The binder covered a helical surface near the C terminus of a hemerythrin-like domain-containing protein from Thiomonas, where exposed nonpolar side chains lay among several arginines. The binder was a 93-residue helical miniprotein. All structures were computer models, and every effect on binding was a prediction from those models rather than a measurement.

Target sequence: MFAVESHPDLLPVAQQSLSRVDLYRPIHKALRLYMFDVLRALGSLDPDDPQELDVIMMRTARLLDQFAAHLAHENAFLHPVIAGLGGEEASVTAREHDEHCRAIAALRERVRDLSTCPARARHAFVSCIYRELALFIADNLRHMQIEEAENNAALWQLLDDEGLHALHAELLAHVKPESLEDILPWMVRALNPLELADLYQGMRVSAPLPNFHAALELARSTLDAASFGKLMRAISLHSQTLAA

Starting binder sequence: DGMDSFGDWAEEALKSDDIEELEEFIEVLKIFRFFKIELYEELKEQLEESGGDDEELEEQLEEVKEQIEEAEELLEEAEEELERVKRRQRRRR

In silico complex, binder last:
């Protein structure tokens, strides 16, 4: 007998997320895909292939760096705004961030230990990293839903969309260039055509033109032809003034 | 055939017997070309502001110019193929 689980109806959350500026949805979609891809790679990794091992451990370390940076930026820029109105949502996700930081540190330690362990121990270390990452993913999926529903609601109560754009711009100004380079392909892969068009339109307005063009080349090399065509057509509403 | 920036995408489009697919490729390619022209003009202005003495900007400018020329060649080829497909379909009527 399958019991119907009584979950909150998420449709209203999704509707509001699409009607407002959402500082969590795009990056969370990218991070979910990134986590899943690294977990898949860890699962199929041949622990007796040193080149495969090195590549996949590097990808794991980069994922952990992305999560560490993501948590730090939320703590530095989003949580103080929410807490300024006495929001308890910020203290819940701040405590979860402490647990996630400890999990990241533990995973980093496993990755370091793998690089110096005897060959006969590699399979067990990889299996351990796989299991620990799977638990980390499970915790982050639940955590992200709290942020997308509750922390978003607090931000939407406090700020209009112009204020949210300004907050986002301040946050982005503190993101390291190499971190942006690492995450952008995951944004391109993870976002739907409407979200990706919105991201690229924002970059066209606010980024230096060479940076926008580099991002456009990334989309061309990353997306299939149909998806790239959708992006080009979606952002072309203003490109007709550029066709002199 | 252009194997560079437009590789498999161009090859599939140019083999298409579907007028709408060719028209969509041509539209997308025109949009992409115009973004390349925009970049070209920006780099050109930056080079002028440097007094024409920036080797990195000169290399970028030449690369973008070559990409524009490649896109224009592909556009010409795609429009010729579109006309060939249209003539074939009119004859079937």
């Amino acid at each position: 007998m399958f019991a119907v689980e009584s979950h909150p109806d998420l449709l209203p959350v999704a509707q509001q997320s699409l009607s407002r500026v959402d500082l969590y949805r795009p990056i969370h979609k990218a991070l979910r895909l990134y986590m899943f891809d690294v977990l898949r790679a860890l699962g199929s990794l041949d622990p007796d292939d040193p080149q495969e091992l090195d590549v996949i451990m590097m990808r794991t370390a980069r994922l952990l760096d992305q999560f560490a940076a993501h948590l730090a930026h939320e703590n530095a820029f989003l949580h103080p705004v929410i807490a300024g109105l006495g929001g308890e949502e910020a203290s819940v996700t701040a405590r979860e961030h402490d647990e996630h930081c400890r999990a990241i540190a533990a995973l980093r330690e496993r990755v370091r230990d793998l690089s110096t362990c005897p060959a006969r121990a590699r399979h067990a270390f990889v299996s351990c990293i796989y299991r620990e990452l799977a638990l980390f993913i499970a915790d982050n999926l639940r955590h992200m839903q709290i942020e997308e529903a509750e922390n978003n609601a607090a931000l939407w109560q406090l700020l209009d969309d112009e204020g949210l754009h300004a907050l986002h711009a301040e946050l982005l100004a503190h993101v390291k260039p190499e971190s942006l380079e690492d995450i952008l392909p995951w944004m391109v892969r993870a976002l739907n055509p409407l979200e990706l068009a919105d991201l690229y339109q924002g970059m066209r307005v606010s980024a230096p033109l060479p940076n926008f063009h580099a991002a456009l080349e990334l989309a061309r090399s990353t997306l299939d032809a149909a998806s790239f065509g959708k992006l080009m057509r979606a952002i072309s509403l203003h490109s007709q003034t550029l066709a002199a | 055939d252009g194997m560079d920036s437009f590789g498999d995408w161009a090859e599939e489009a140019l083999k298409s017997d579907d007028i709408e697919e060719l028209e969509e490729f041509i539209e997308v390619l025109k949009i992409f070309r115009f973004f390349k022209i925009e970049l070209y003009e920006e780099l050109k202005e930056q080079l002028e502001e440097s007094g024409g003495d920036d080797e990195e900007l000169e290399e970028q400018l030449e690369e973008v110019k070559e990409q524009i020329e490649e896109a224009e060649e592909l556009l010409e080829e795609a429009e010729e193929e579109l006309e060939r497909v249209k003539r074939r379909q009119r004859r079937r009527r």

The binder's second helix supplied most of the starting interface. Its Val28, Ile31, Phe32 and Phe35 lay across target residues Phe212, Leu216, Phe228, Met232 and Ile235 and their neighbors. Further along, binder Leu39 and Glu42 reached target Leu209, Pro210 and His213, while binder Lys36 and Glu38 formed salt bridges with target Glu217 and Arg204, respectively. Each design was made from, and compared with, the best one so far, termed the parent. Below, residues numbered above 200 belong to the target and all others to the binder.

I31L weakened predicted binding. Ile31 had rested against Met232, Arg233 and Ser236, whereas leucine reached only Met232 and Arg233, and neighboring Phe32 lost touch with Phe228. Because the two isomers differ in where they branch, the result suggested that shape mattered here as well as hydrophobicity.

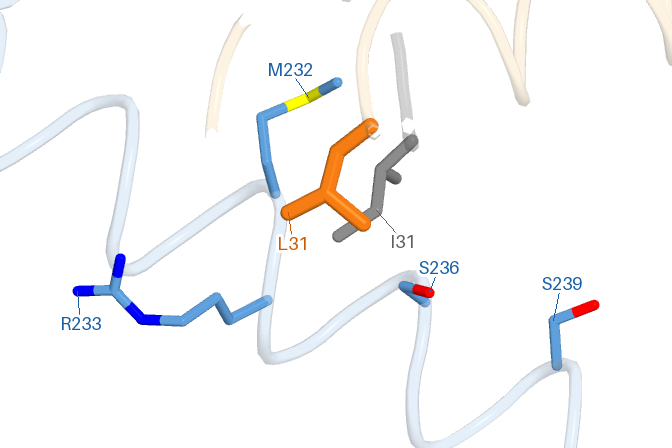
I31L beside target Met232, Arg233, Ser236 and Ser239, with the old side chain in gray, the new one in orange and target residues in blue. Throughout, dashed lines are the polar contacts of just the one model drawn; the text goes by what most predictions agree on, which may be fewer bonds.

The F32K design ranked lower than the parent. The phenyl ring had spanned Leu216, Arg220 and Phe228, but lysine met only Arg220, bringing like charges together. Lost nonpolar contact and repulsion probably outweighed a new salt bridge between Asp4 and the same arginine.

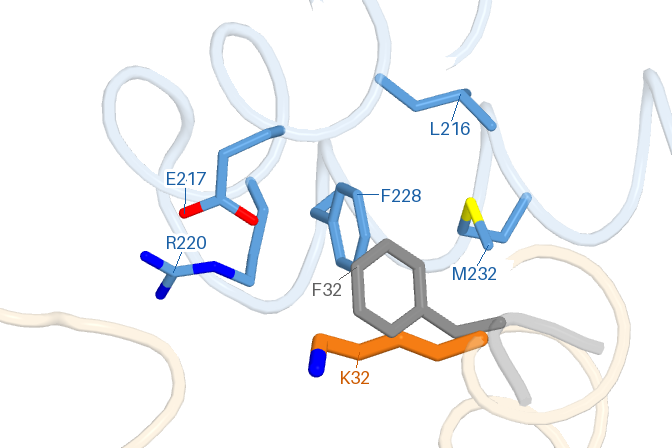
F32K with target Leu216, Glu217, Arg220, Phe228 and Met232.

With L39Y, predicted affinity rose. Tyrosine retained leucine's contacts with Pro210 and His213 and extended to Leu209, although Phe35 drew away from Phe212 and Glu38 from Leu209. The broad aromatic ring presumably covered this patch more fully, as flat rings often fit well against proline and histidine. This design became the parent.

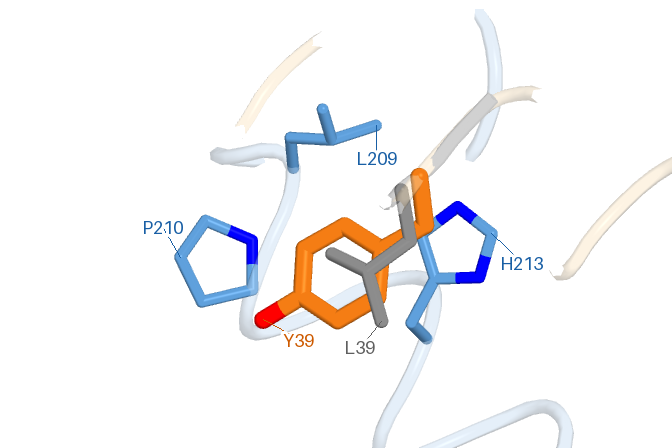
L39Y with target Leu209, Pro210 and His213.

Computed binding went down with E38Y. The substitution exchanged the salt bridge to Arg204 for contact with Leu209, and Phe35 no longer touched Met232, which it had reached in the parent. The added nonpolar contact apparently did not repay the loss of a charge partner for the arginine.

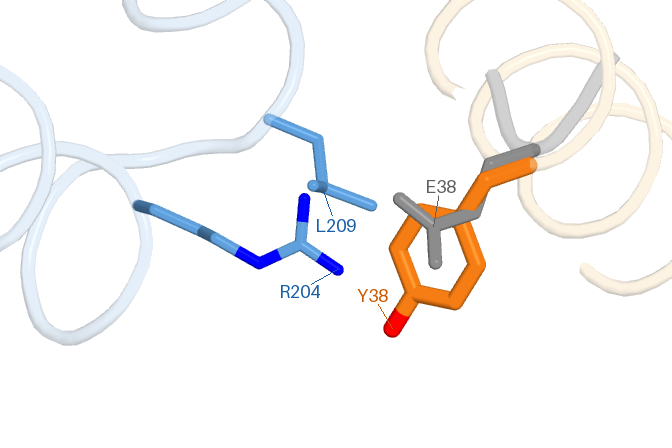
E38Y with target Arg204 and Leu209.

D4K left predicted binding about the same. Asp4, in the N-terminal loop, had only grazed Arg220 and Ser221, while Lys4 formed a main-chain hydrogen bond with the backbone of Ala225. Such a bond needs no particular side chain, and the charge at this position seemed to matter little. The parent was kept.

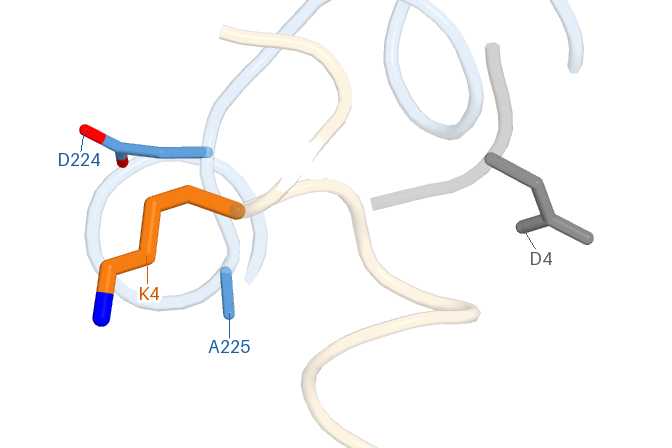
D4K near target Asp224 and Ala225, with the old binder superimposed on the new pose.

Predicted affinity fell sharply with I31M. Methionine touched Met232, Arg233 and Ser236 just as isoleucine had, and the only contact lost was that of Glu27 with Arg233, so the contacts did little to explain the size of the drop. Together with the leucine result, it hinted at a preference for a compact side chain branched at the beta carbon.

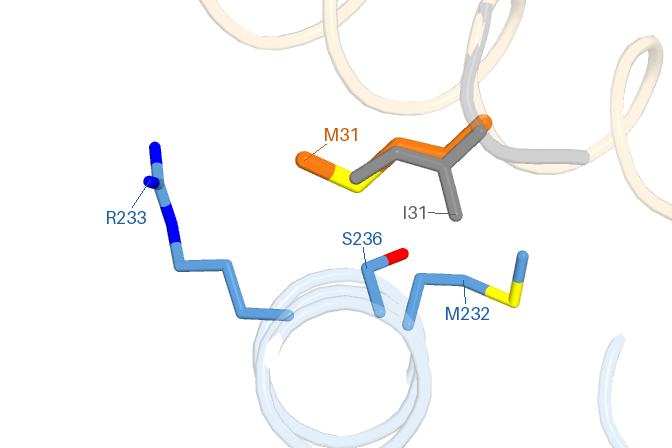
I31M with target Met232, Arg233 and Ser236.

E24V ranked lower. In this parent Glu24 formed a salt bridge with Arg233, which the short, uncharged valine scarcely reached. Glu27 took up a salt bridge with that arginine instead, but a carboxylate at position 24 still appeared preferable to a nonpolar group.

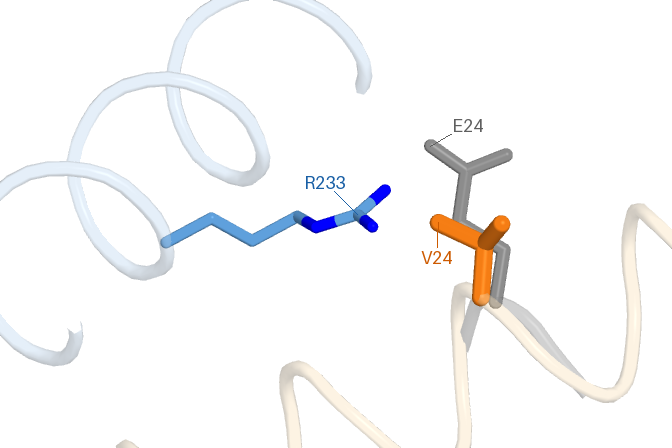
E24V with target Arg233.

For Y39E, predicted binding was weaker. Glutamate kept the contact with His213 but gave up Leu209 and Pro210, and the binder shifted on the target. In the new pose Glu38 hydrogen-bonded to His213, the Gly2 backbone bonded to Arg220 and Phe35 regained Phe212, while Val28 lost Phe228. These gains evidently fell short, consistent with position 39 needing a broad, largely nonpolar surface.

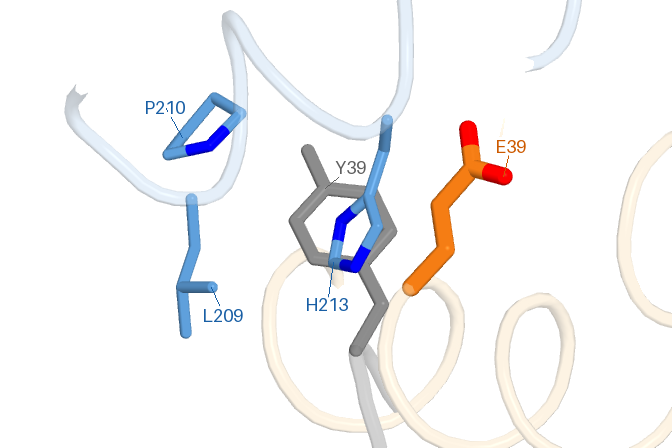
Y39E with target Leu209, Pro210 and His213.

F35P ranked far below the parent. Phe35 had occupied the middle of the interface, against Arg204, Leu216, Met232 and Ile235, and the proline design could not be placed reliably on the target. Proline both removes the large ring and lacks the amide hydrogen needed within a helix, so lost packing and a distorted helix were both plausible causes.

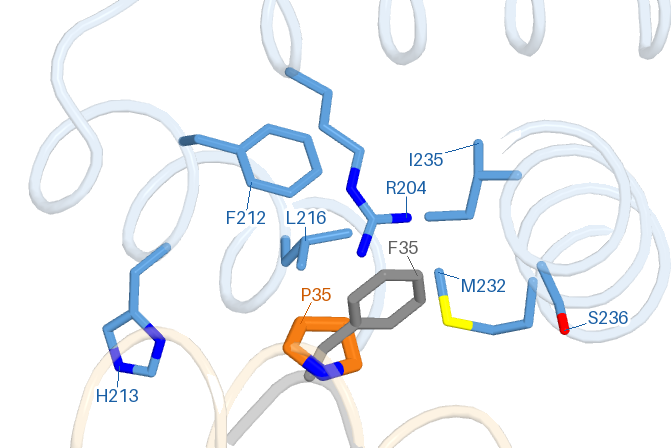
F35P with target Arg204, Phe212, His213, Leu216, Met232, Ile235 and Ser236.

V28L brought a large fall in computed binding. Valine had nestled against Phe228, Gly229 and Met232, whereas leucine touched only Met232, and Glu27 lost its contact with Arg233. Having no side chain, Gly229 allows a partner helix to approach closely, and the longer leucine probably did not fit that narrow space.

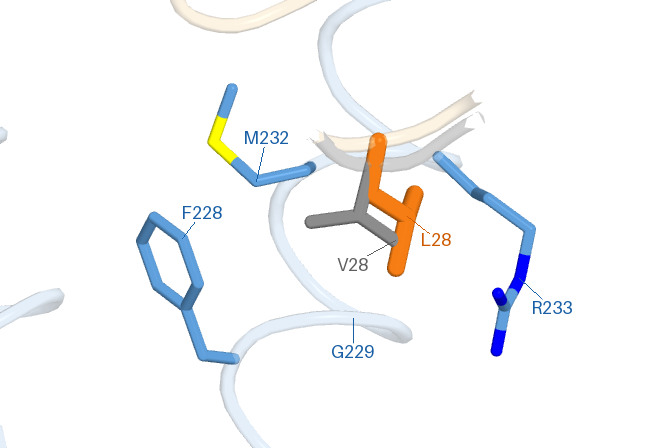
V28L with target Phe228, Gly229, Met232 and Arg233.

Predicted binding was much weaker for I31W+F32L+F35M+Y39N. No dependable pose emerged to replace the parent's contacts, which at these positions had run from Leu209 to Ser236. The design put a bulky ring at position 31 while stripping the aromatic rings from positions 32, 35 and 39. Either crowding or lost coverage could have been responsible, and no single substitution could be blamed.

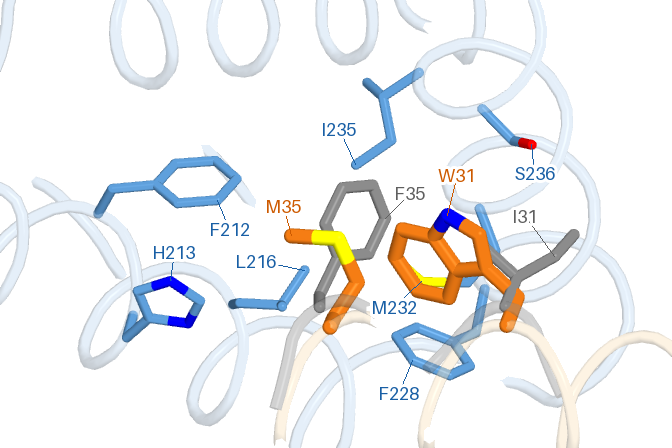
F35M and I31W with target Phe212, His213, Leu216, Phe228, Met232, Ile235 and Ser236, the variant being overlaid on the parent's pose.

Computed binding went up with E42Y. Glutamate had touched Leu209 alone, while tyrosine lay against both Leu209 and Pro210, and Phe35 recovered its contact with Phe212. One helical turn from Tyr39, the new ring probably suited this nonpolar patch better than a carboxylate, which is costly to shield from water. The design, now carrying L39Y+E42Y, became the parent.

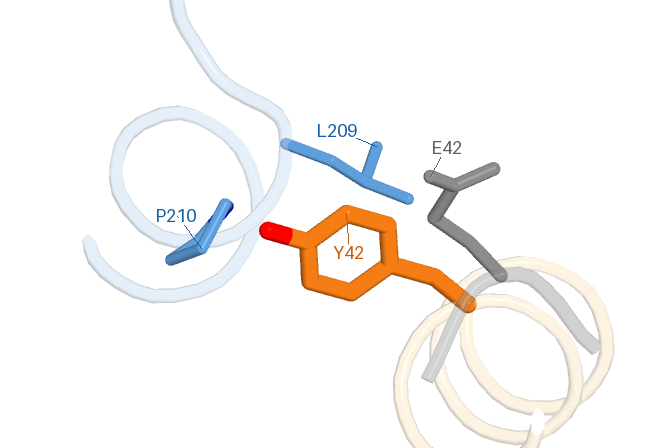
E42Y with target Leu209 and Pro210.

E24D made no appreciable difference to predicted affinity. Glu24 only brushed Arg233 in this parent, and aspartate formed a salt bridge with it. The lack of benefit suggested that this peripheral pairing added little so long as an acidic residue remained nearby, and the substitution was not carried forward.

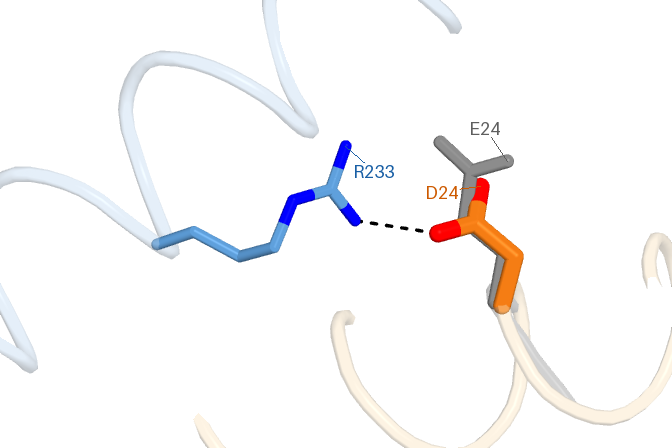
E24D with target Arg233.

S5P+F32W+K36L+E80K ranked higher than the parent. Trp32 met the same partners as phenylalanine, Leu216, Arg220 and Phe228, but offered them a larger ring. Pro5 kept a backbone hydrogen bond to Arg220, though it could not supply serine's hydroxyl. Leu36 gave up the salt bridge between Lys36 and Glu217 and only skimmed His213, while position 80, in the third helix, had no lasting contact with the target before or after. Fuller coverage by tryptophan or a stiffer loop from proline might have helped, but the effects were not separated. All four substitutions passed into the new parent.

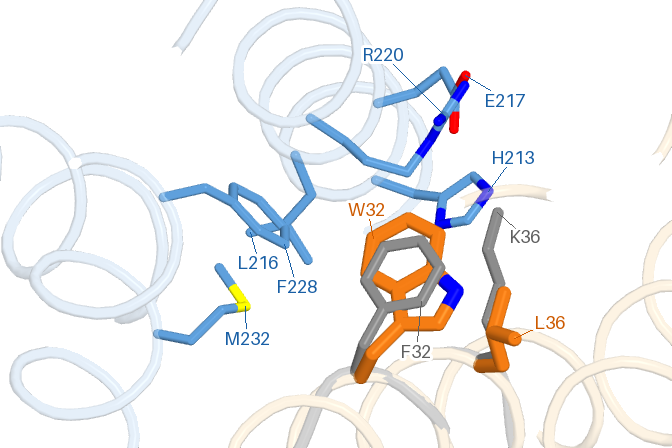
F32W and K36L with target His213, Leu216, Glu217, Arg220, Phe228 and Met232.

With P5M+W32D+F34D+F35D, predicted affinity fell steeply, and the binding mode became uncertain. In the parent, Trp32 and Phe35 had covered the nonpolar center, including Phe212, Leu216, Phe228, Met232 and Ile235. Phe34 had made only glancing contact with Arg204, and the Pro5 backbone had bonded to Arg220. Short, charged aspartates were probably poor replacements for the central rings despite the nearby arginines, although the individual contributions remained unknown.

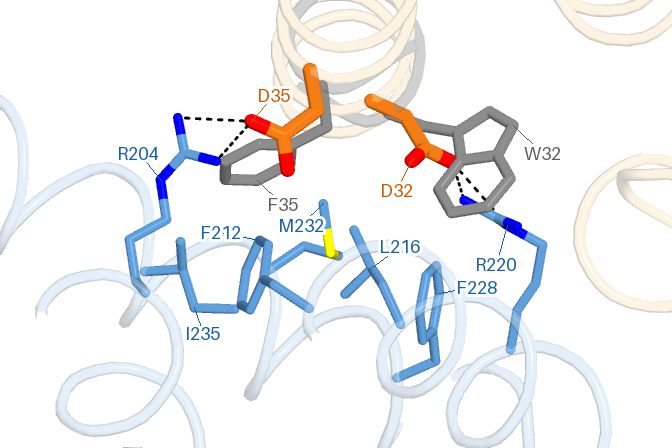
F35D and W32D with target Arg204, Phe212, Leu216, Arg220, Phe228, Met232 and Ile235.

Y42E, which restored the starting residue, weakened predicted binding. Glutamate again touched Leu209 without reaching Pro210. This mirrored the forward substitution in a different background and supported the inference that the ring helped by covering the proline. Tyr42 was retained.

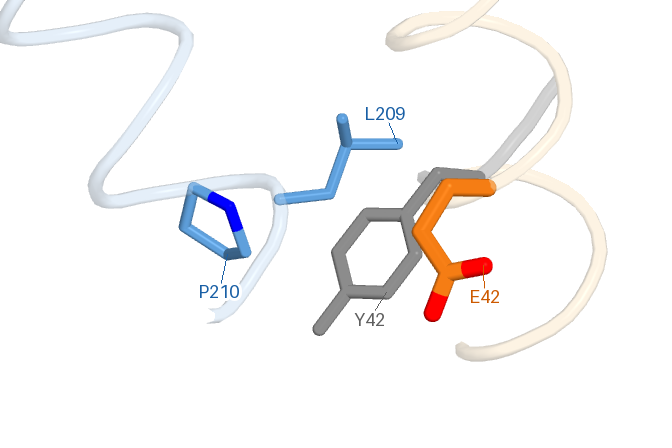
Y42E with target Leu209 and Pro210.

E24D, applied to the current parent, ranked about level with it. Here Glu24 had no persistent contact with the target, and aspartate came only marginally within reach of Arg233. The pairing thus varied from model to model, and the two acidic residues again appeared interchangeable. Glu24 stayed.

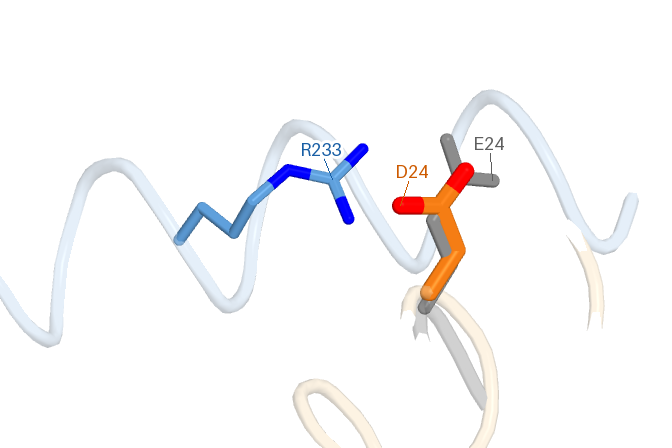
E24D with target Arg233.

Computed binding was essentially unchanged by R93Q. Neither arginine nor glutamine at the binder's C terminus engaged the target consistently, which probably explained why removing the charge had so little effect. The substitution was not adopted.

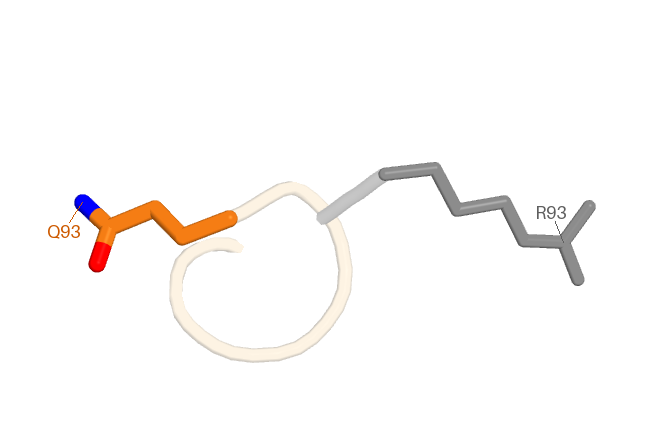
R93Q with the old binder superimposed on the new pose and no target residue near enough to be shown.

The best design overall carried S5P+F32W+K36L+L39Y+E42Y+E80K. It ranked far higher than the starting binder, and its interface was predicted with confidence. Besides the contacts of the second helix, Phe6 lay against Phe228, Trp9 against Ala225 and Glu27 against Arg233.

Final binder sequence: DGMDPFGDWAEEALKSDDIEELEEFIEVLKIWRFFLIEYYEYLKEQLEESGGDDEELEEQLEEVKEQIEEAEELLEEAEKELERVKRRQRRRR

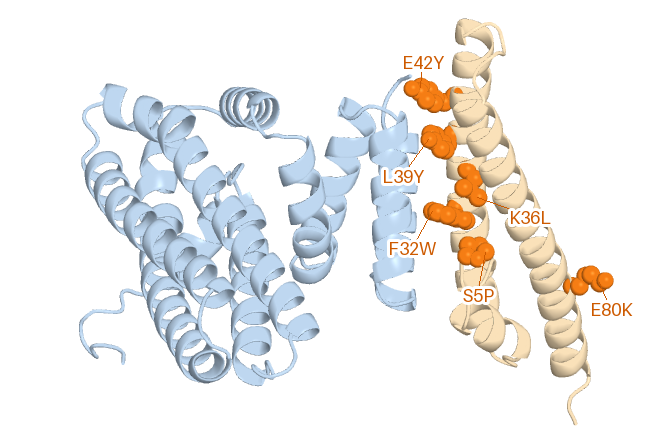
The final complex, with the target in pale blue, the binder in pale orange and side chains that differ from the start as orange spheres.

Taken together, the predictions favored a helix presenting a largely nonpolar face graded in size. Compact, beta-branched side chains suited one end, with Val28 against Phe228, Gly229 and Met232, and Ile31 against Met232, Arg233 and Ser236. Aromatic rings suited the center, with phenylalanine or tryptophan at position 32 over Leu216, Arg220 and Phe228, and Phe35 reaching Phe212, Leu216, Met232 and Ile235. At the other end, tyrosines at positions 39 and 42 covered Leu209 and Pro210, and these were the substitutions whose predicted benefit was isolated.

Around that face, the models favored Glu38 opposite Arg204 and either acidic residue at position 24 near Arg233. The salt bridge to Glu217 was dispensable, at least alongside other changes, and the substitutions at positions 4 and 93 were neutral. The predictions argued against leucine at position 28, leucine or methionine at 31, a positive charge at 32 and proline at 35, and against trading the aromatic rings along the helix for small or acidic side chains.